Nanobody substitutions against a DksA/TraR C4-type zinc finger protein

The starting design was a nanobody modelled against a helical face and neighbouring loops of a DksA/TraR C4-type zinc finger domain-containing protein from Candidatus Vogelbacteria.

Target: MDTVKYQAKLEEEKVRLTEELEAIAEHRPEVPGDWQAKPESSDLSTRDDVAEKFEELEERRATEHTLENRLKEVTNALAKIKAGTFGLCEVGNEPIEEDRLAANPAARTCKAHLEDLNGNR

Starting design: QVQLVESGGGLVQPRGSLRLSCAASGFTSRIFVMSWYRQAPGKEREMVSTIQVDSGYANYSDSVKGRFTISRDNAKNTVYLHMNSLKPEDTAVYYCNADAILGDPWGQGTQVTVSS

Here is the predicted structure of the unmutated complex.
Amino acid sequence: MDTVKYQAKLEEEKVRLTEELEAIAEHRPEVPGDWQAKPESSDLSTRDDVAEKFEELEERRATEHTLENRLKEVTNALAKIKAGTFGLCEVGNEPIEEDRLAANPAARTCKAHLEDLNGNR
Amino acid sequence: QVQLVESGGGLVQPRGSLRLSCAASGFTSRIFVMSWYRQAPGKEREMVSTIQVDSGYANYSDSVKGRFTISRDNAKNTVYLHMNSLKPEDTAVYYCNADAILGDPWGQGTQVTVSS
């Protein structure tokens, strides 16, 4: 399999994901151990203002986890290129469908094994 | 800031066995892949084996398939390379490498020498 185009896409995505994660980390100030830290607006706090800030924090955490999981998948795929196993299903070692790889170069399994990825010993 | 320390190298006779260890320390929660590479004198560093930390999915170069086994102990943040049926051609400095969210650190290496 010619991996050059997939490697280029994966490396470009790795750079973008890393930049996005760094931007999130730079805008997460350390707060006291109190989960009810005040919003950046003045000393005025209400239950509605606190609820809005908790919702915003939950969205940032969800975004961070999504980006980290994607970065993990991209990193795993680049390691498979180095090992000469790119494009093989991690469950059954059969080829991953080419249309699946074209849509997602970081695919770890074929379509038949989408839910079967487990830890290897 | 992840630090990797290899150990377990040494002098061994042909067809002998060794177990290499790579202990990761520091901020280790974001390591995705651990790898072993080797470099013989006058040659380029080559991949030997890789393991995905989350799944344990492992890969091997053709030159070591069937003879070497990579494994991990996530509780100890340690990866092992079990080397069996060693040949003089396996003589090299073996390096551990991590693919982490905050860089791709290398260990300093451990020498494996298989007598001829």

Numbering runs sequentially along each chain, rather than by an antibody scheme. In CDR1, Arg30 formed a salt bridge with target Glu68, while Phe32 and Val33 lay along the same helix. CDR2 reached from that helix to the target's loop residues Thr85, Glu90 and Arg108. CDR3 met target Lys14, Leu21, Glu68 and Thr75, and framework Met47 rested on target Ala83. Nothing was measured in a lab: all structures were predicted, and each effect was judged by a computed interface score. Every candidate was made from the working design, the best so far, and compared with it.

F32D was far inferior by the score. The binder's Phe32 had lain across target Leu71, Lys72 and Thr75, and with aspartate the complex could not be modelled confidently. A short, charged side chain probably cannot replace an aromatic ring on this largely nonpolar patch.

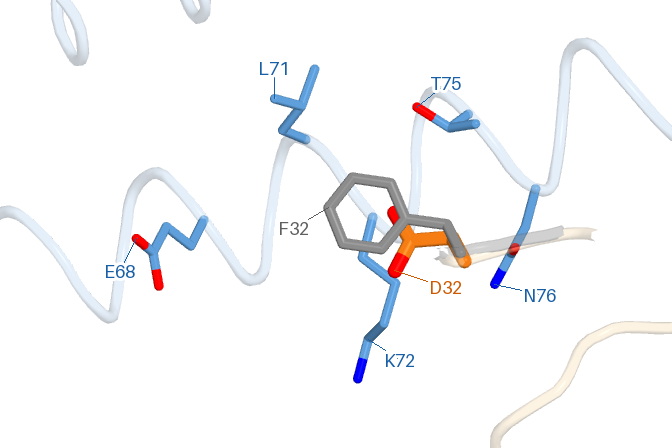
F32D, overlaid on the earlier pose near target Leu71, Lys72 and Thr75, with the old side chain gray, the new one orange and target residues blue. In every panel, a dashed line is a polar contact in that particular model; the discussion ignores those that don't recur across predictions.

Y57F also proved far inferior. Tyr57 in CDR2 had rested against target Lys80 and Glu90, and removing its hydroxyl left no reliable placement for the binder. That hydroxyl had no identified hydrogen bond, so the contacts did not explain the loss.

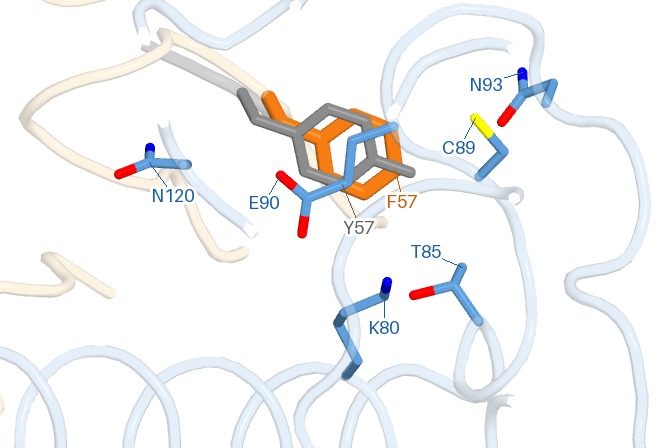
Y57F beside target Lys80, Glu90 and Asn93.

R30N gave an inferior candidate. Asparagine, shorter and uncharged, lost the salt bridge to target Glu68 and found no lasting partner. The binder's Ser55 also lost its hydrogen bond to Arg108, and its Ile101 left Leu21, suggesting that the arginine helped steady the wider interface.

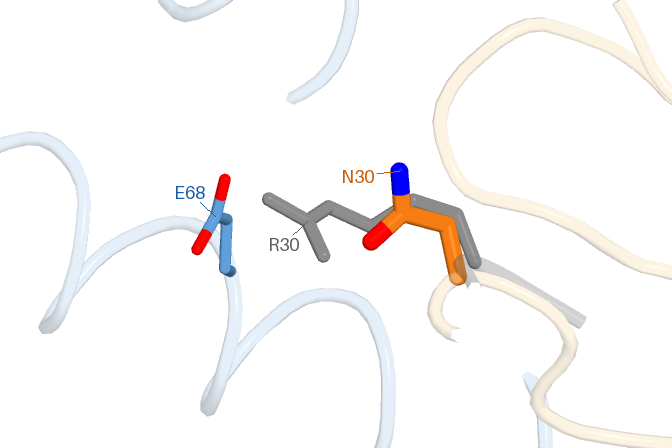
R30N near target Glu68.

V33N was superior by the score and became the working design. Valine in CDR1 had leaned on target Asn76 and Ala79, whereas asparagine formed a hydrogen bond with Asn76. Pairing two amides apparently suited this spot, even though the binder's Asp54 lost its salt bridge to Arg108.

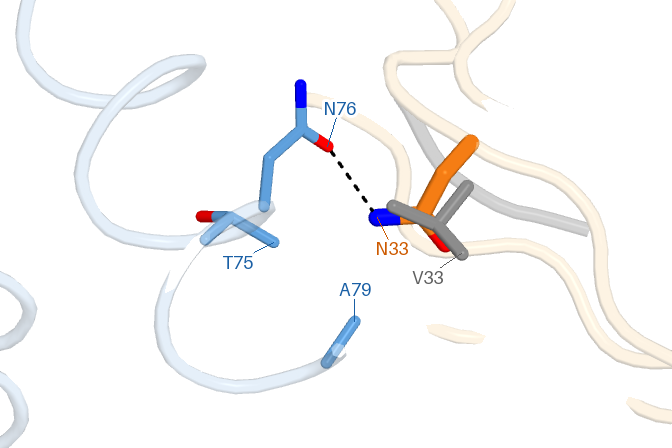
V33N among target Thr75, Asn76 and Ala79.

R30N+N33H came out far inferior. It replaced the binder's partners for both target Glu68 and Asn76, and no dependable pose emerged. R30N had already been unfavorable alone, so histidine's share of the loss could not be separated.

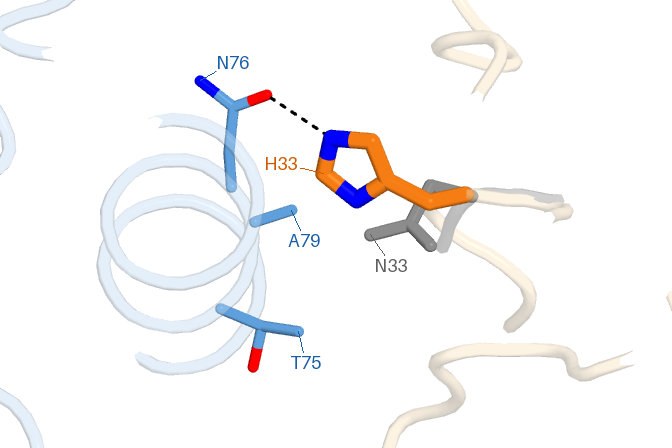
N33H near target Thr75, Asn76 and Ala79.

With N33I, the candidate was far inferior. Isoleucine touched target Thr75 and Asn76 but could not keep the hydrogen bond. The binder's Phe32 lost contact with Thr75, while its Asp99 gained a salt bridge to Lys14. A larger nonpolar group here may have disturbed how its neighbours sat on the helix.

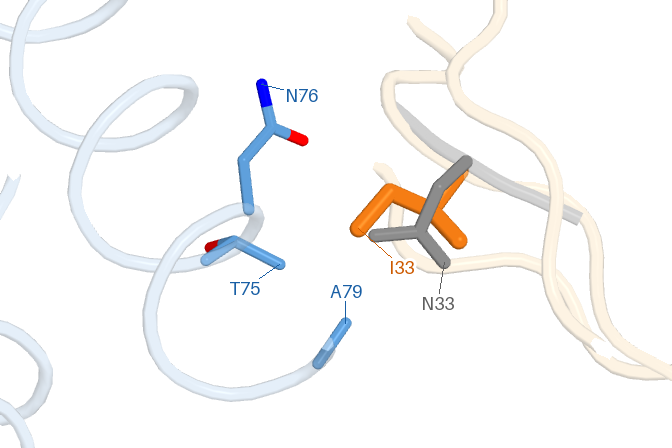
N33I against target Thr75, Asn76 and Ala79.

D99L was likewise far inferior by the score. Asp99 in CDR3 had sat against target Thr75, and with leucine the binder's position became uncertain. That modest contact did not account for so large an effect, though a negative charge may be useful near target Lys14.

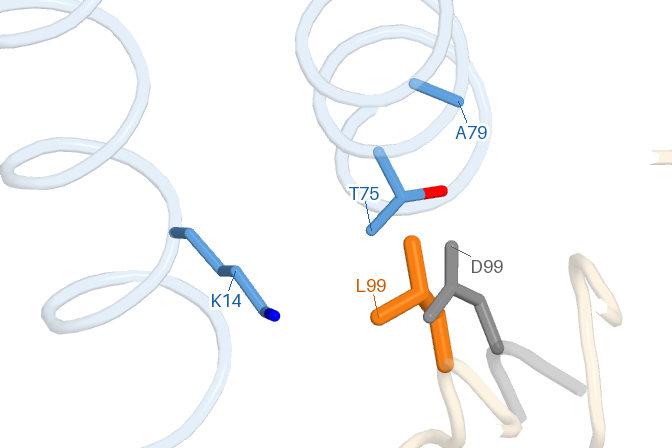
D99L near target Lys14, Thr75 and Ala79.

Q52L yielded a superior candidate and was carried forward with V33N. Glutamine in CDR2 had touched target Asn76 and made hydrogen bonds to Glu90 and Arg108, while leucine simply nestled against Asn76 and Glu90. Around it, the binder's Asp54 regained its salt bridge to Arg108, Ser55 hydrogen-bonded to Glu90, and Tyr57 to Asn93. Leucine seemed to fill the space while leaving the polar partners to its neighbours.

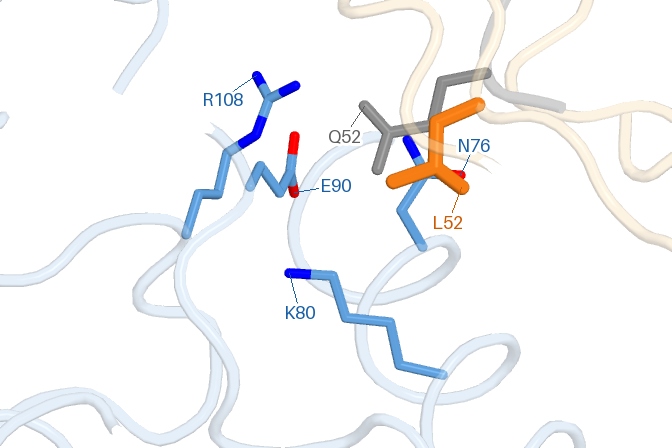
Q52L among target Asn76, Glu90 and Arg108.

Y57F, in this new background, was about level with the working design and was not kept. Phenylalanine gave up the hydrogen bond to target Asn93 but stayed against Lys80 and Glu90 and reached Thr85, while the binder's Ser55 settled against Glu90. The ring appeared sufficient here, so the earlier loss evidently depended on the surrounding sequence.

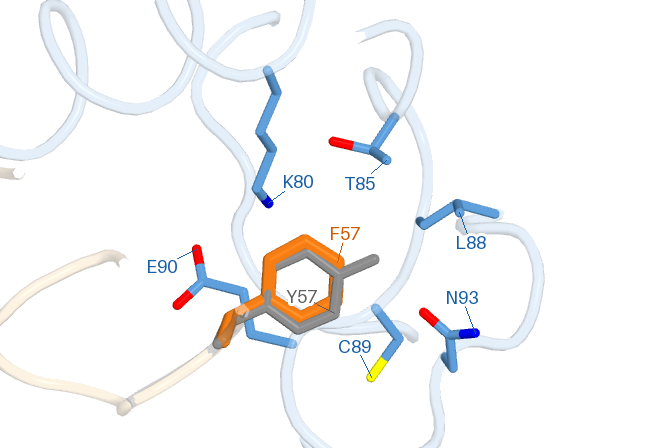
Y57F beside target Lys80, Thr85, Glu90 and Asn93.

S55T+N59K scored as far inferior. The binder's Ser55 had hydrogen-bonded to target Glu90, its Asn59 had rested on Ala83 and Thr85, and the candidate had no trustworthy pose. Threonine's branch might have crowded the site, or lysine might have been repelled by target Lys80, but neither substitution was tried alone.

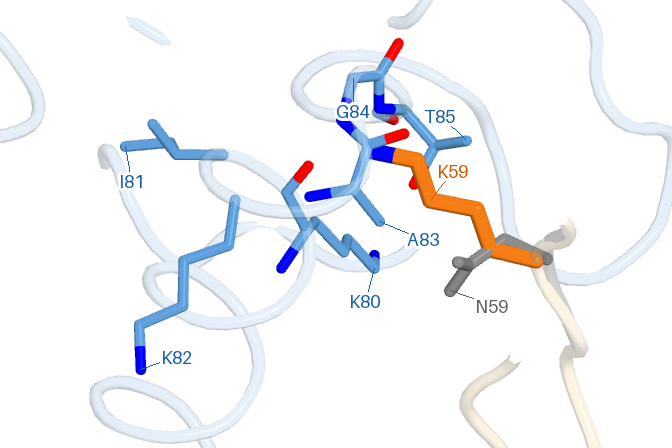
N59K, overlaid on the earlier pose near target Lys80, Ala83 and Thr85.

Y57E+N59F was inferior by the score. The binder's Glu57 gave up the tyrosine's contacts and put a negative charge close to target Glu90, a likely source of repulsion. Its Phe59 kept the contacts with Ala83 and Thr85 and added Lys80. Elsewhere in CDR2, Asp54 lost its salt bridge to Arg108 and Ser55 its hydrogen bond to Glu90.

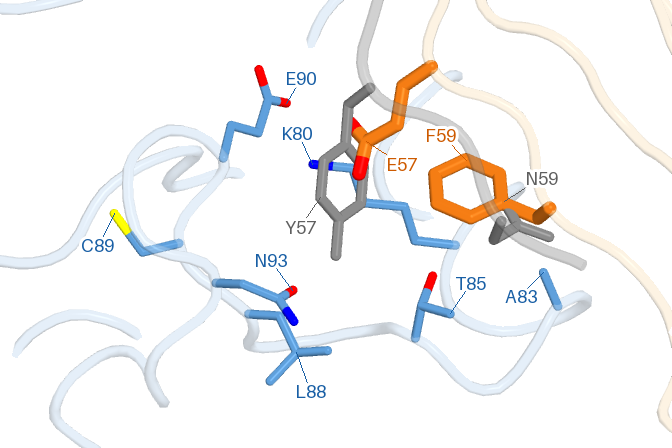
Y57E+N59F near target Lys80, Ala83, Thr85 and Glu90.

N33M made the design far inferior. Methionine lay on target Thr75 and Ala79, abandoning the hydrogen bond to Asn76. As with isoleucine, the binder's Phe32 left Thr75 and its Asp99 paired with Lys14. Its Asp54 also stopped lying against Lys72, and Ser55 lost its bond to Glu90, suggesting that the extra bulk unsettled CDR2 too.

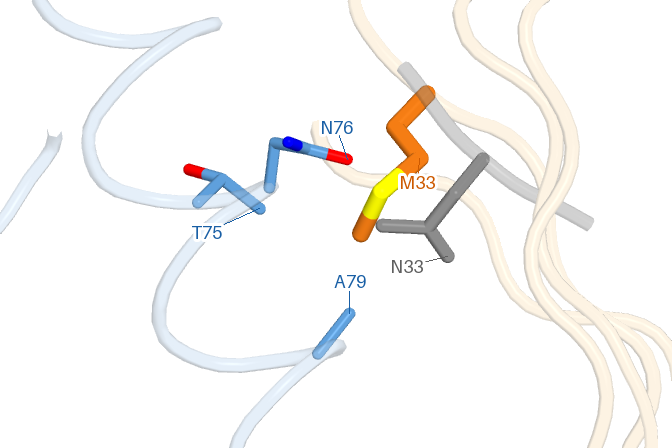
N33M against target Thr75, Asn76 and Ala79.

I101N left the score essentially unchanged and was not adopted. Isoleucine in CDR3 had touched target Glu68, and asparagine hydrogen-bonded to it instead. The binder's Arg30, meanwhile, traded its Glu68 salt bridge for a hydrogen bond to Asn69 and came near the positive Lys72. The gains and losses may have cancelled.

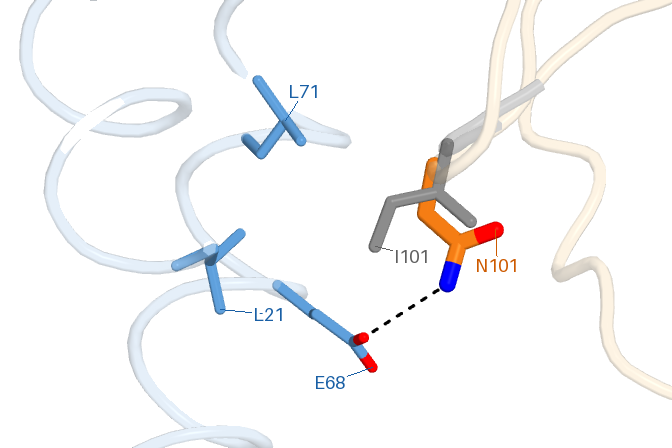
I101N near target Leu21, Glu68 and Leu71.

N33R was far inferior by the score. It replaced the small amide bonded to target Asn76 with a long, positive side chain, and no confident arrangement was found. Arginine can donate hydrogen bonds, so its size or charge was the likelier problem.

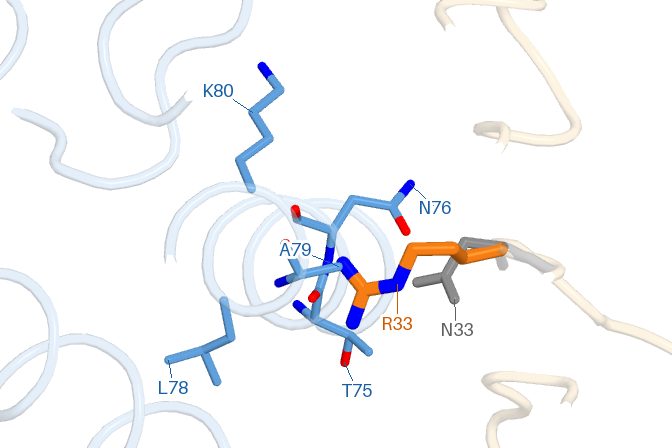
N33R, overlaid on the earlier pose near target Thr75, Asn76 and Ala79.

Y57E alone turned out far inferior. Without the tyrosine against target Lys80, Glu90 and Asn93, the binder could not be placed reliably, consistent with losing the ring and bringing two acids together. The milder result for Y57E+N59F suggested that Phe59 had partly compensated, perhaps by covering Lys80.

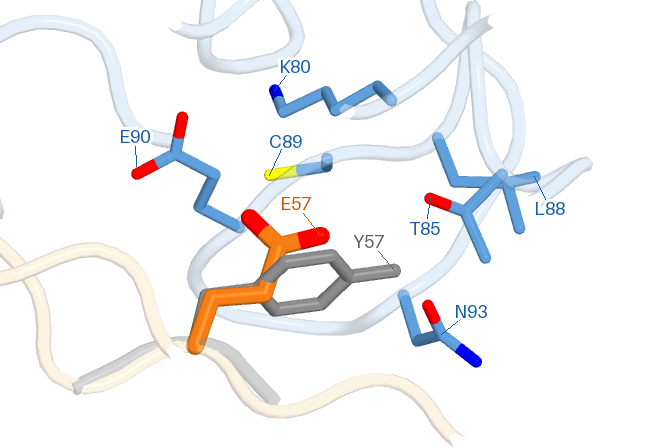
Y57E, overlaid on the earlier pose near target Lys80, Glu90 and Asn93.

V53L+S55N was superior by the score, and both substitutions joined the working design. The binder's Asn55 kept serine's hydrogen bond to target Glu90 and also reached Leu117. Position 53 had no persistent target contact as either valine or leucine. Asparagine's longer reach may have helped, or leucine may have shaped CDR2, but the credit could not be divided.

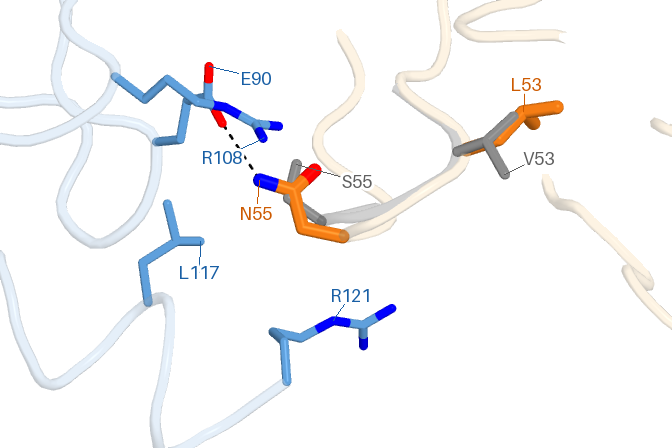
V53L+S55N with target Glu90, Arg108 and Leu117.

D99V produced a far inferior candidate. Valine touched target Thr75 just as aspartate had, but the pose shifted. The binder's Asn33 and Leu52 lost their contacts with Asn76, and its Asn59 left Ala83. Together with D99L, this suggested that aspartate helped position the binder in a way these nonpolar residues could not.

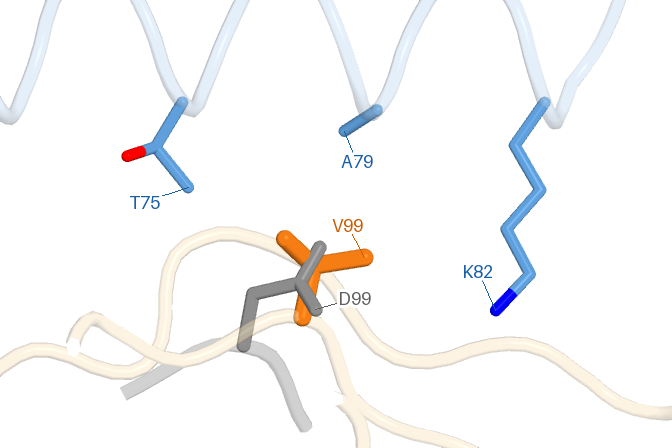
D99V near target Thr75, Ala79 and Lys82.

Y57G+D99P ranked as far inferior. It removed the binder's ring from target Glu90 and Asn93 and its aspartate from Thr75, leaving the pose unresolved. Glycine loosens a backbone and proline constrains it, and either could have contributed at these sensitive positions.

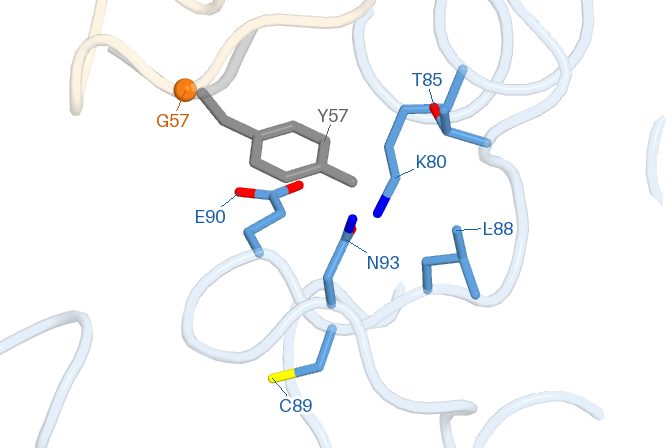
Y57G, overlaid on the earlier pose near target Lys80, Glu90 and Asn93.

G56W was inferior by the score. Neither glycine nor tryptophan at this CDR2 position made steady contact with the target, and the binder's Asn59 actually gained a hydrogen bond to Thr85. The contacts did not explain the decline, though the loop may need glycine's backbone freedom.

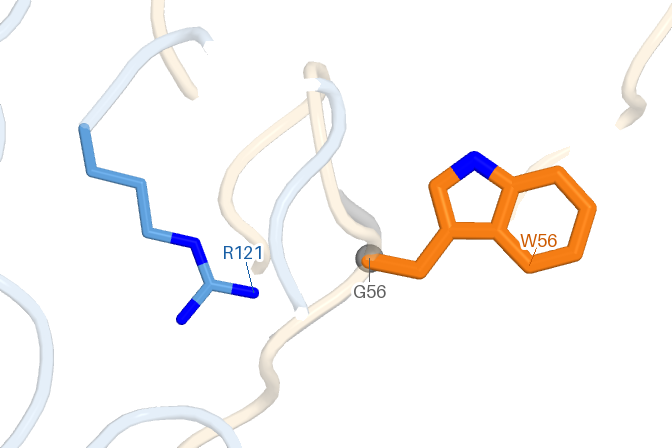
G56W near target Arg121.

The best design overall carried V33N+Q52L+V53L+S55N. It was far superior to the start by the score, and its interface was predicted with confidence.

Final design: QVQLVESGGGLVQPRGSLRLSCAASGFTSRIFNMSWYRQAPGKEREMVSTILLDNGYANYSDSVKGRFTISRDNAKNTVYLHMNSLKPEDTAVYYCNADAILGDPWGQGTQVTVSS

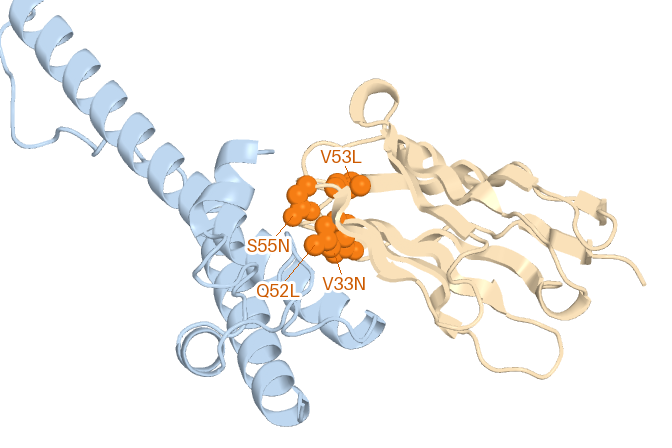
The final complex, with the target pale blue, the binder pale orange and side chains that differ from the start as orange spheres.

Along the target's main contact helix, the predictions favored binder Arg30 opposite Glu68, an aromatic ring at 32 over Leu71, Lys72 and Thr75, and a small amide at 33 bonded to Asn76. In CDR2 they favored nonpolar Leu52, with Asn55, introduced together with Leu53, meeting target Glu90 and Leu117. Position 57 called for an aromatic ring against Glu90, with tyrosine the safer choice across backgrounds. Aspartate was preferred at 99, while 101 accepted isoleucine or asparagine. The binder's Asp54 and Asp104 supplied salt bridges, the first to target Lys72 and Arg108 and the second to Lys14, but neither was varied. The predictions argued against an acid at binder position 32 or 57, larger side chains at 33, nonpolar ones at 99, tryptophan at 56, and replacing Arg30 with a short, neutral residue.